The target is carboxymuconolactone decarboxylase from Phycisphaerales.

Target sequence: MNLQPLDENTASDRAAQTLAQVRKKFGFVPNLLGVMAHAPASLESYLELAGKFDSTSFDATQRQVVLLAVSSQNHCDYCVAAHSTFARQLRIDPAIVTAIYENKPIADDKLQALRRFAQQVAESAGRPTPDEIEAFIDAGYTQAQVLEVVLGVAFKTLSNYTNHIADTVIDPAFKPAMQTA

Starting minibinder sequence: KDRKKFMEEYKELVEEYRKKVKKADPKYEYIAYYLSALGGIMNSNGIPAEELKEHFKEEVEKFLEEITNEEVKELIKELLKKFKEVFYKYMS

Modelled complex:
């Protein structure tokens, strides 16, 4: 199976248009999106999910915690590298990123509860226990945020599974996060 | 004042220097990709342009400490200088 990343010149007409927009907005085409372009519906769905997750009630730190937690739980090296890079670039506390990467508790109890719940949802294939849901709510999150975590899990599962199947090569942009560990 | 134009010029400038850096020493091309990602992620999160400017400067200064190729070092210094000019042209 050959799922080498496509670009605007090698993709189908529909995917090429989307990849051109990605390059215009981001400055390059991340390998994940070039891989997804083999299935334009997957590429389009991923980008829509990214936008919708960015529009949730979570703040920037909380969003990165969810994405890193799910990607670490699912053992996706690509997504861990990418989201560690974005977390660094967004000036998210490096101790938080390191804690997730090393499977150690995050010092902030509310963020730790978010990280734990995201991993519980991912690990259980969407069947966290009632006690796990209660602990998340008791940490100060809302019922809507339970579903917003589910949105984040779905979003990252799409990319985590794609990268696992395609053996996606980590982009040069994301290698500094790998080197500083 | 014109965030959209600033971000367009930012991306074009980084791409210009990606090509120059690749030609000088491909080992360092990743720096340009990293700086493109920085612009993309900060813009998508609505980060104020002044904060993006400071983050760009800080990351460039860290990279300058690691670069051993003098031609690349000078290219990255030029990039930072031109980035500041683009920022002041559109955001001040």

All structures and binding outcomes here are computer predictions rather than measurements.

The first variant carries S44D, in the binder's second helix, where serine makes no consistent contact with the target. The binder ends up binding worse in the prediction, so the starting design remains the current lead. D44 forms a salt bridge with target K25 but also lies near target D54, while binder S36 and A37 lose contact with target F28 and F26, respectively. Charge repulsion and lost packing may outweigh the new bridge.

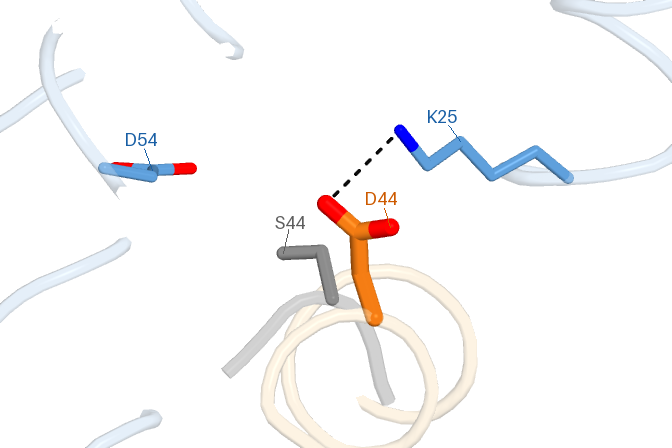
S44D beside target K25 and D54, with the old side chain gray, the new one orange and target residues blue. Each close-up shows one of several predicted models, with close polar atoms joined by dashes; only those that persist from model to model count as bonds in the text.

Next comes G40S+E59K. G40, in helix 2, grazes target K25 and F26, and E59, in helix 3, forms salt bridges with target R88 and R91. In this variant, predicted binding is far weaker than in the current lead. The model cannot place the binder reliably, so there are no new contacts to inspect. A lysine facing two arginines is a likely problem, though this pair alone cannot separate the mutations' effects.

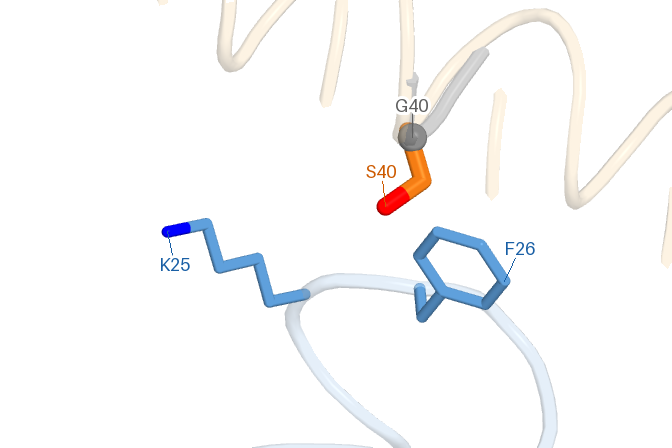
G40S, overlaid on the earlier design's pose, with target K25 and F26.

Y33L replaces a helix 2 tyrosine that rests against target F28, P172 and A173. The model expects binding to hold, and the mutation is not kept. Leucine reaches the same residues, suggesting that this patch needs a nonpolar partner but not necessarily a ring.

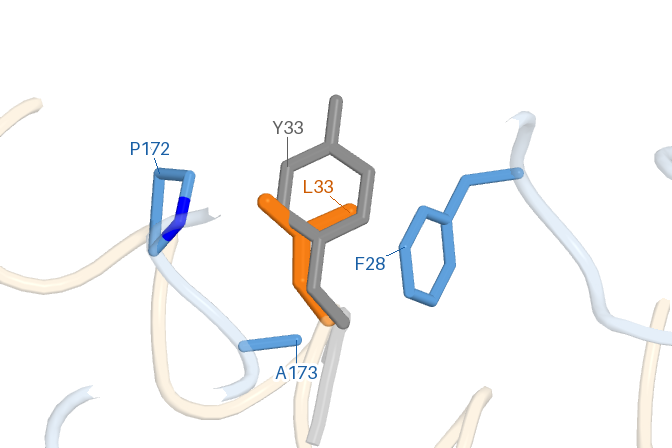
Y33L with target F28, P172 and A173.

K11E+E58W changes a helix 1 lysine lying against target K24 and K25, and a helix 3 glutamate paired with target R91. With both introduced, predicted affinity falls. E11 only skims the target from K24 to G27, and W58 touches R91 without the salt bridge. Either loss could be responsible. An acid placed near lysines does not necessarily pair with them.

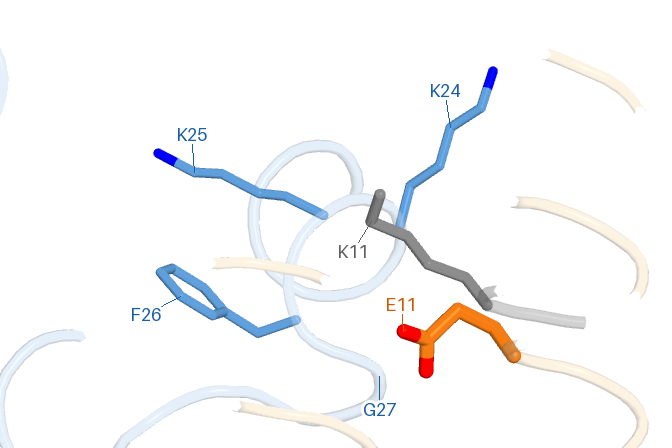
K11E with target K24, K25, F26 and G27.

H55D alters a helix 3 histidine that hydrogen-bonds to the backbone of target Q89 and leans on target R91. The binder ends up with far worse predicted binding. No reliable bound structure emerges. Aspartate might seem a good partner for arginine, but it lacks histidine's ring and hydrogen-bond donor, which may matter more here.

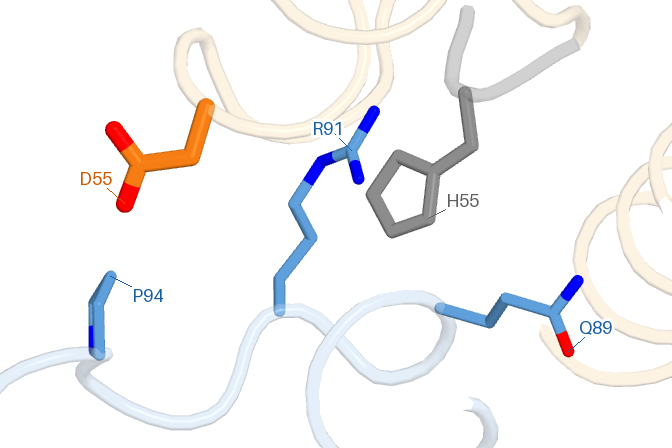
H55D, overlaid on the earlier design's pose, with target Q89, R91 and P94.

K11M+L38M swaps the lysine beside target K24 and K25, along with a helix 2 leucine touching target Q89. In this variant, modelled binding is stronger, and it becomes the current lead. M11 now lies against target F26 and M38 keeps the Q89 contact, although binder S36 and A37 lose some packing. Methionine suits an aromatic neighbor, and removing a positive charge near two lysines may help, but neither mutation is tested alone.

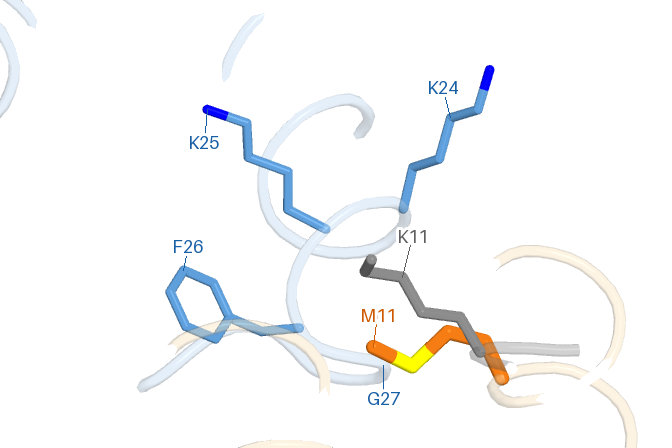
K11M with target K24, K25, F26 and G27.

On this new background, E59R replaces the glutamate that bridges target R88 and R91. The model expects binding to fall sharply. Both salt bridges vanish, R59 sits close to the equally positive R88, and binder Y33 loses target P172. Turning attraction into repulsion is the likely cause.

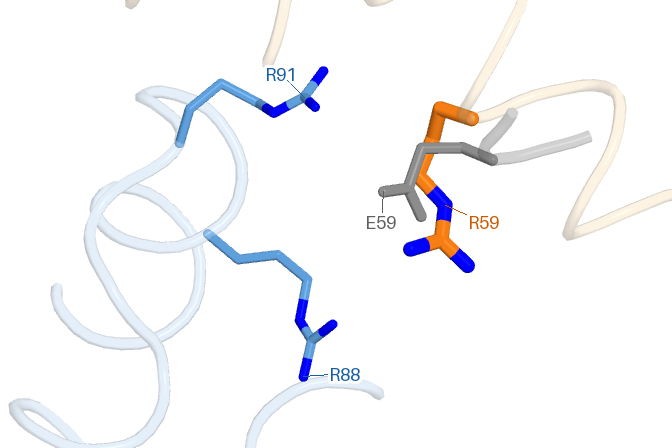
E59R with target R88 and R91.

G40Q adds a side chain where glycine only brushes target K25 and F26. With it introduced, computed affinity drops. Q40 packs against both residues, and other contacts appear, including a hydrogen bond from binder N45 to target R63. However, binder M11 loses target F26, and binder Y33 loses target P172 and A173. The added bulk may shift the binder away from contacts worth more than those it gains.

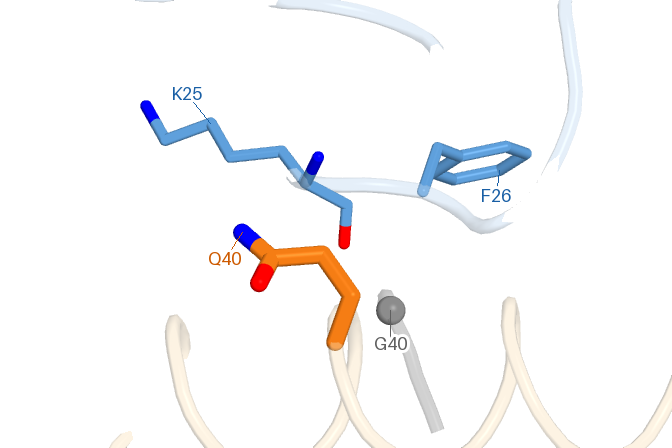
G40Q with target K25 and F26.

E59K now appears alone, again replacing the partner of target R88 and R91. The binder is predicted to end up binding far worse, and the model finds no dependable placement for it. Together with E59R, this points to a site that rejects positive charge. It also suggests that E59K could account for the G40S+E59K result, leaving the effect of G40S unknown.

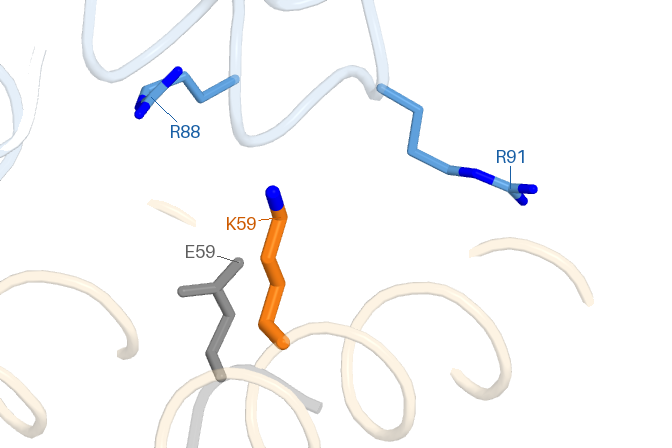
E59K with target R88 and R91.

A37L enlarges a helix 2 alanine that touches only target F28 in the current lead. In this variant, the predicted association is stronger, and A37L is carried forward with K11M+L38M. Leucine contacts target F26, F28, F86, Q89, A173 and F174, and its backbone hydrogen-bonds to that of F26. It probably fills an aromatic pocket that alanine leaves mostly empty. Elsewhere, binder I41 gains contact with target F26, and binder E51 forms a salt bridge with target R91.

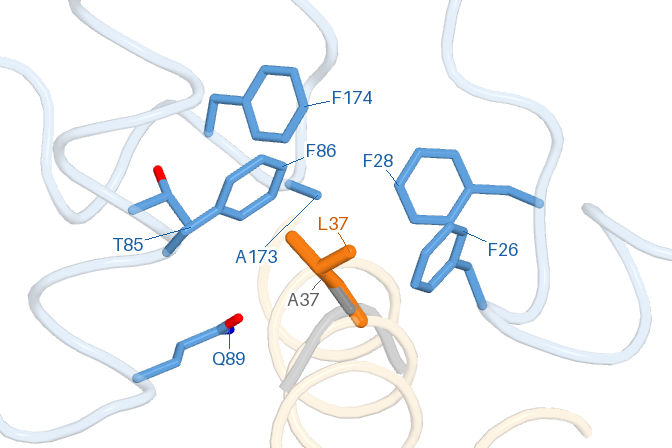
A37L with target F26, F28, T85, F86, Q89, A173 and F174.

E51Q neutralizes that helix 3 partner of target R91. The model expects binding to hold, and the current lead stays. Q51 makes no lasting target contact, so the bridge apparently adds little, perhaps because water competes for these charges.

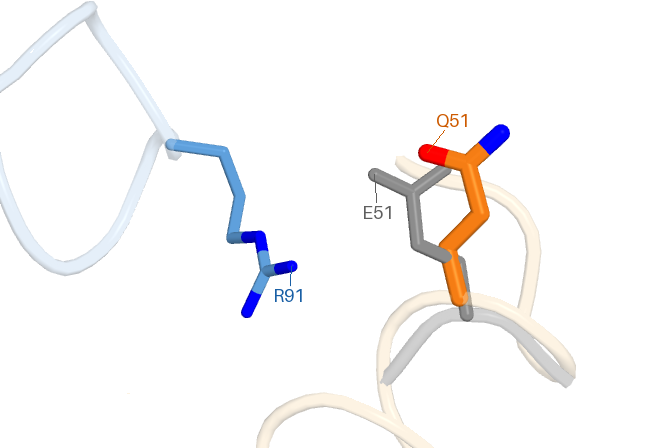
E51Q with target R91.

Y30Q+E59Q changes a helix 2 tyrosine lying on target P172 and P176, and the glutamate that now bridges only target R88. With the pair introduced, predicted affinity falls steeply. Q30 keeps P172 and trades P176 for target M178, while Q59 has no steady partner. Binder Y34 also loses its hydrogen bond to R88 and its contact with P176. The other mutations at position 59 make the missing acid a suspect, but losing the tyrosine ring may contribute too.

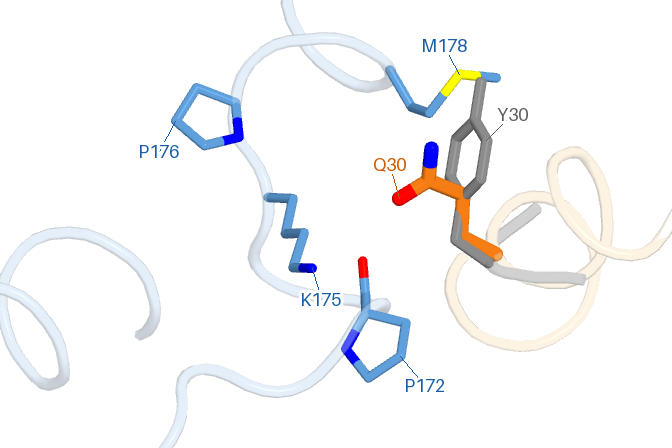
Y30Q with target P172, K175, P176 and M178.

F63L shrinks a helix 3 phenylalanine that touches target P176. In the model, the binder ends up binding about as well as before, and F63 is retained. Leucine maintains the proline contact, so a smaller hydrophobic side chain seems sufficient.

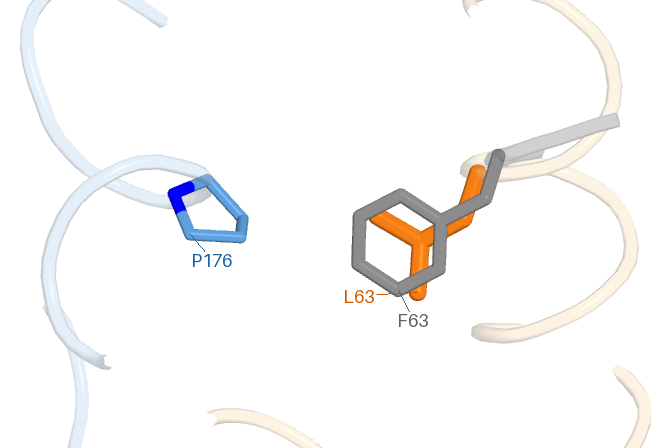
F63L with target P176.

M11R replaces the helix 1 methionine resting on target F26. In this variant, predicted binding is about as strong as in the current lead, which is kept. R11 gives up that packing for a hydrogen bond to the backbone of target K24, and binder S36 replaces L37 in bonding to the F26 backbone. These exchanges may roughly cancel.

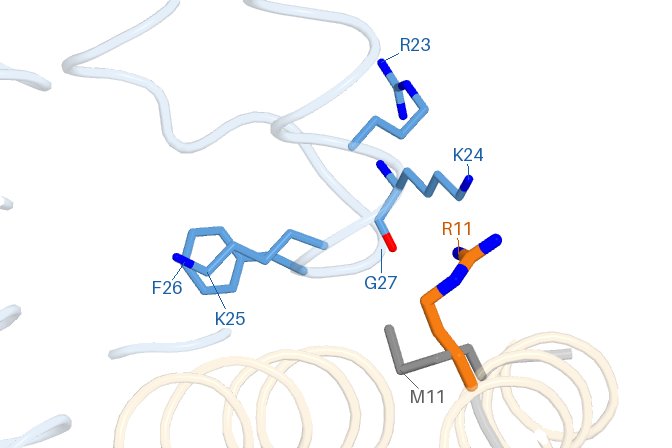
M11R with target R23, K24, K25, F26 and G27.

Y33M returns to the tyrosine against target F28, P172 and A173. The model expects binding to hold, and the tyrosine stays. Like leucine, methionine preserves these contacts, supporting the idea that nonpolar surface is what counts here.

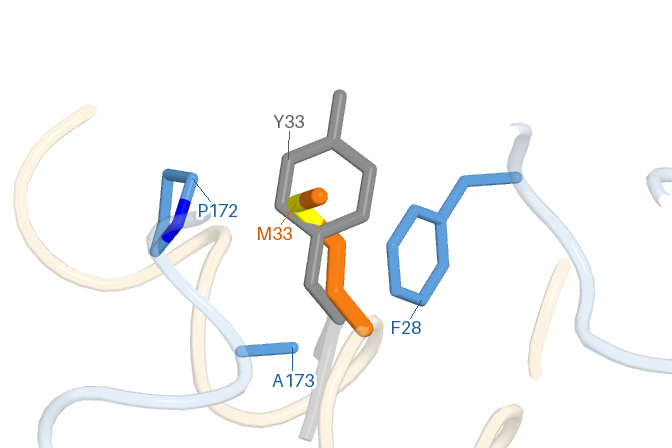
Y33M with target F28, P172 and A173.

The best design overall is K11M+A37L+L38M, which is predicted to bind far better than the starting design and has a confidently modelled interface.

Final sequence: KDRKKFMEEYMELVEEYRKKVKKADPKYEYIAYYLSLMGGIMNSNGIPAEELKEHFKEEVEKFLEEITNEEVKELIKELLKKFKEVFYKYMS

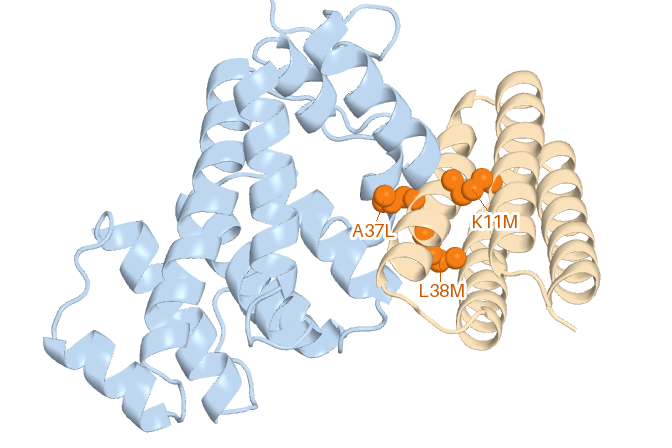
The final complex, with the target pale blue, the binder pale orange and the side chains of K11M, A37L and L38M as orange spheres.

The predictions favor a binder whose second helix presents a largely hydrophobic face to this target. The clearest single gain is leucine at binder position 37, among target F26, F28, F86 and F174. Around it, binder I41 covers target F26, F86 and L90, binder Y30 meets target P172 and P176, and binder Y34 hydrogen-bonds to target R88 and Q89. Methionines at binder positions 11 and 38 are favored as a pair, though arginine serves about equally at 11. Position 33 accepts tyrosine, leucine or methionine, and position 63 accepts phenylalanine or leucine.

Facing target R88 and R91, the predictions favor keeping binder E59 and H55, while the charge at position 51 is dispensable. They argue most strongly against a positive charge at 59 or aspartate at 55, and also against aspartate at 44 and glutamine in place of G40. The pairs Y30Q+E59Q and K11E+E58W are disfavored too, although each mutation's share remains unresolved.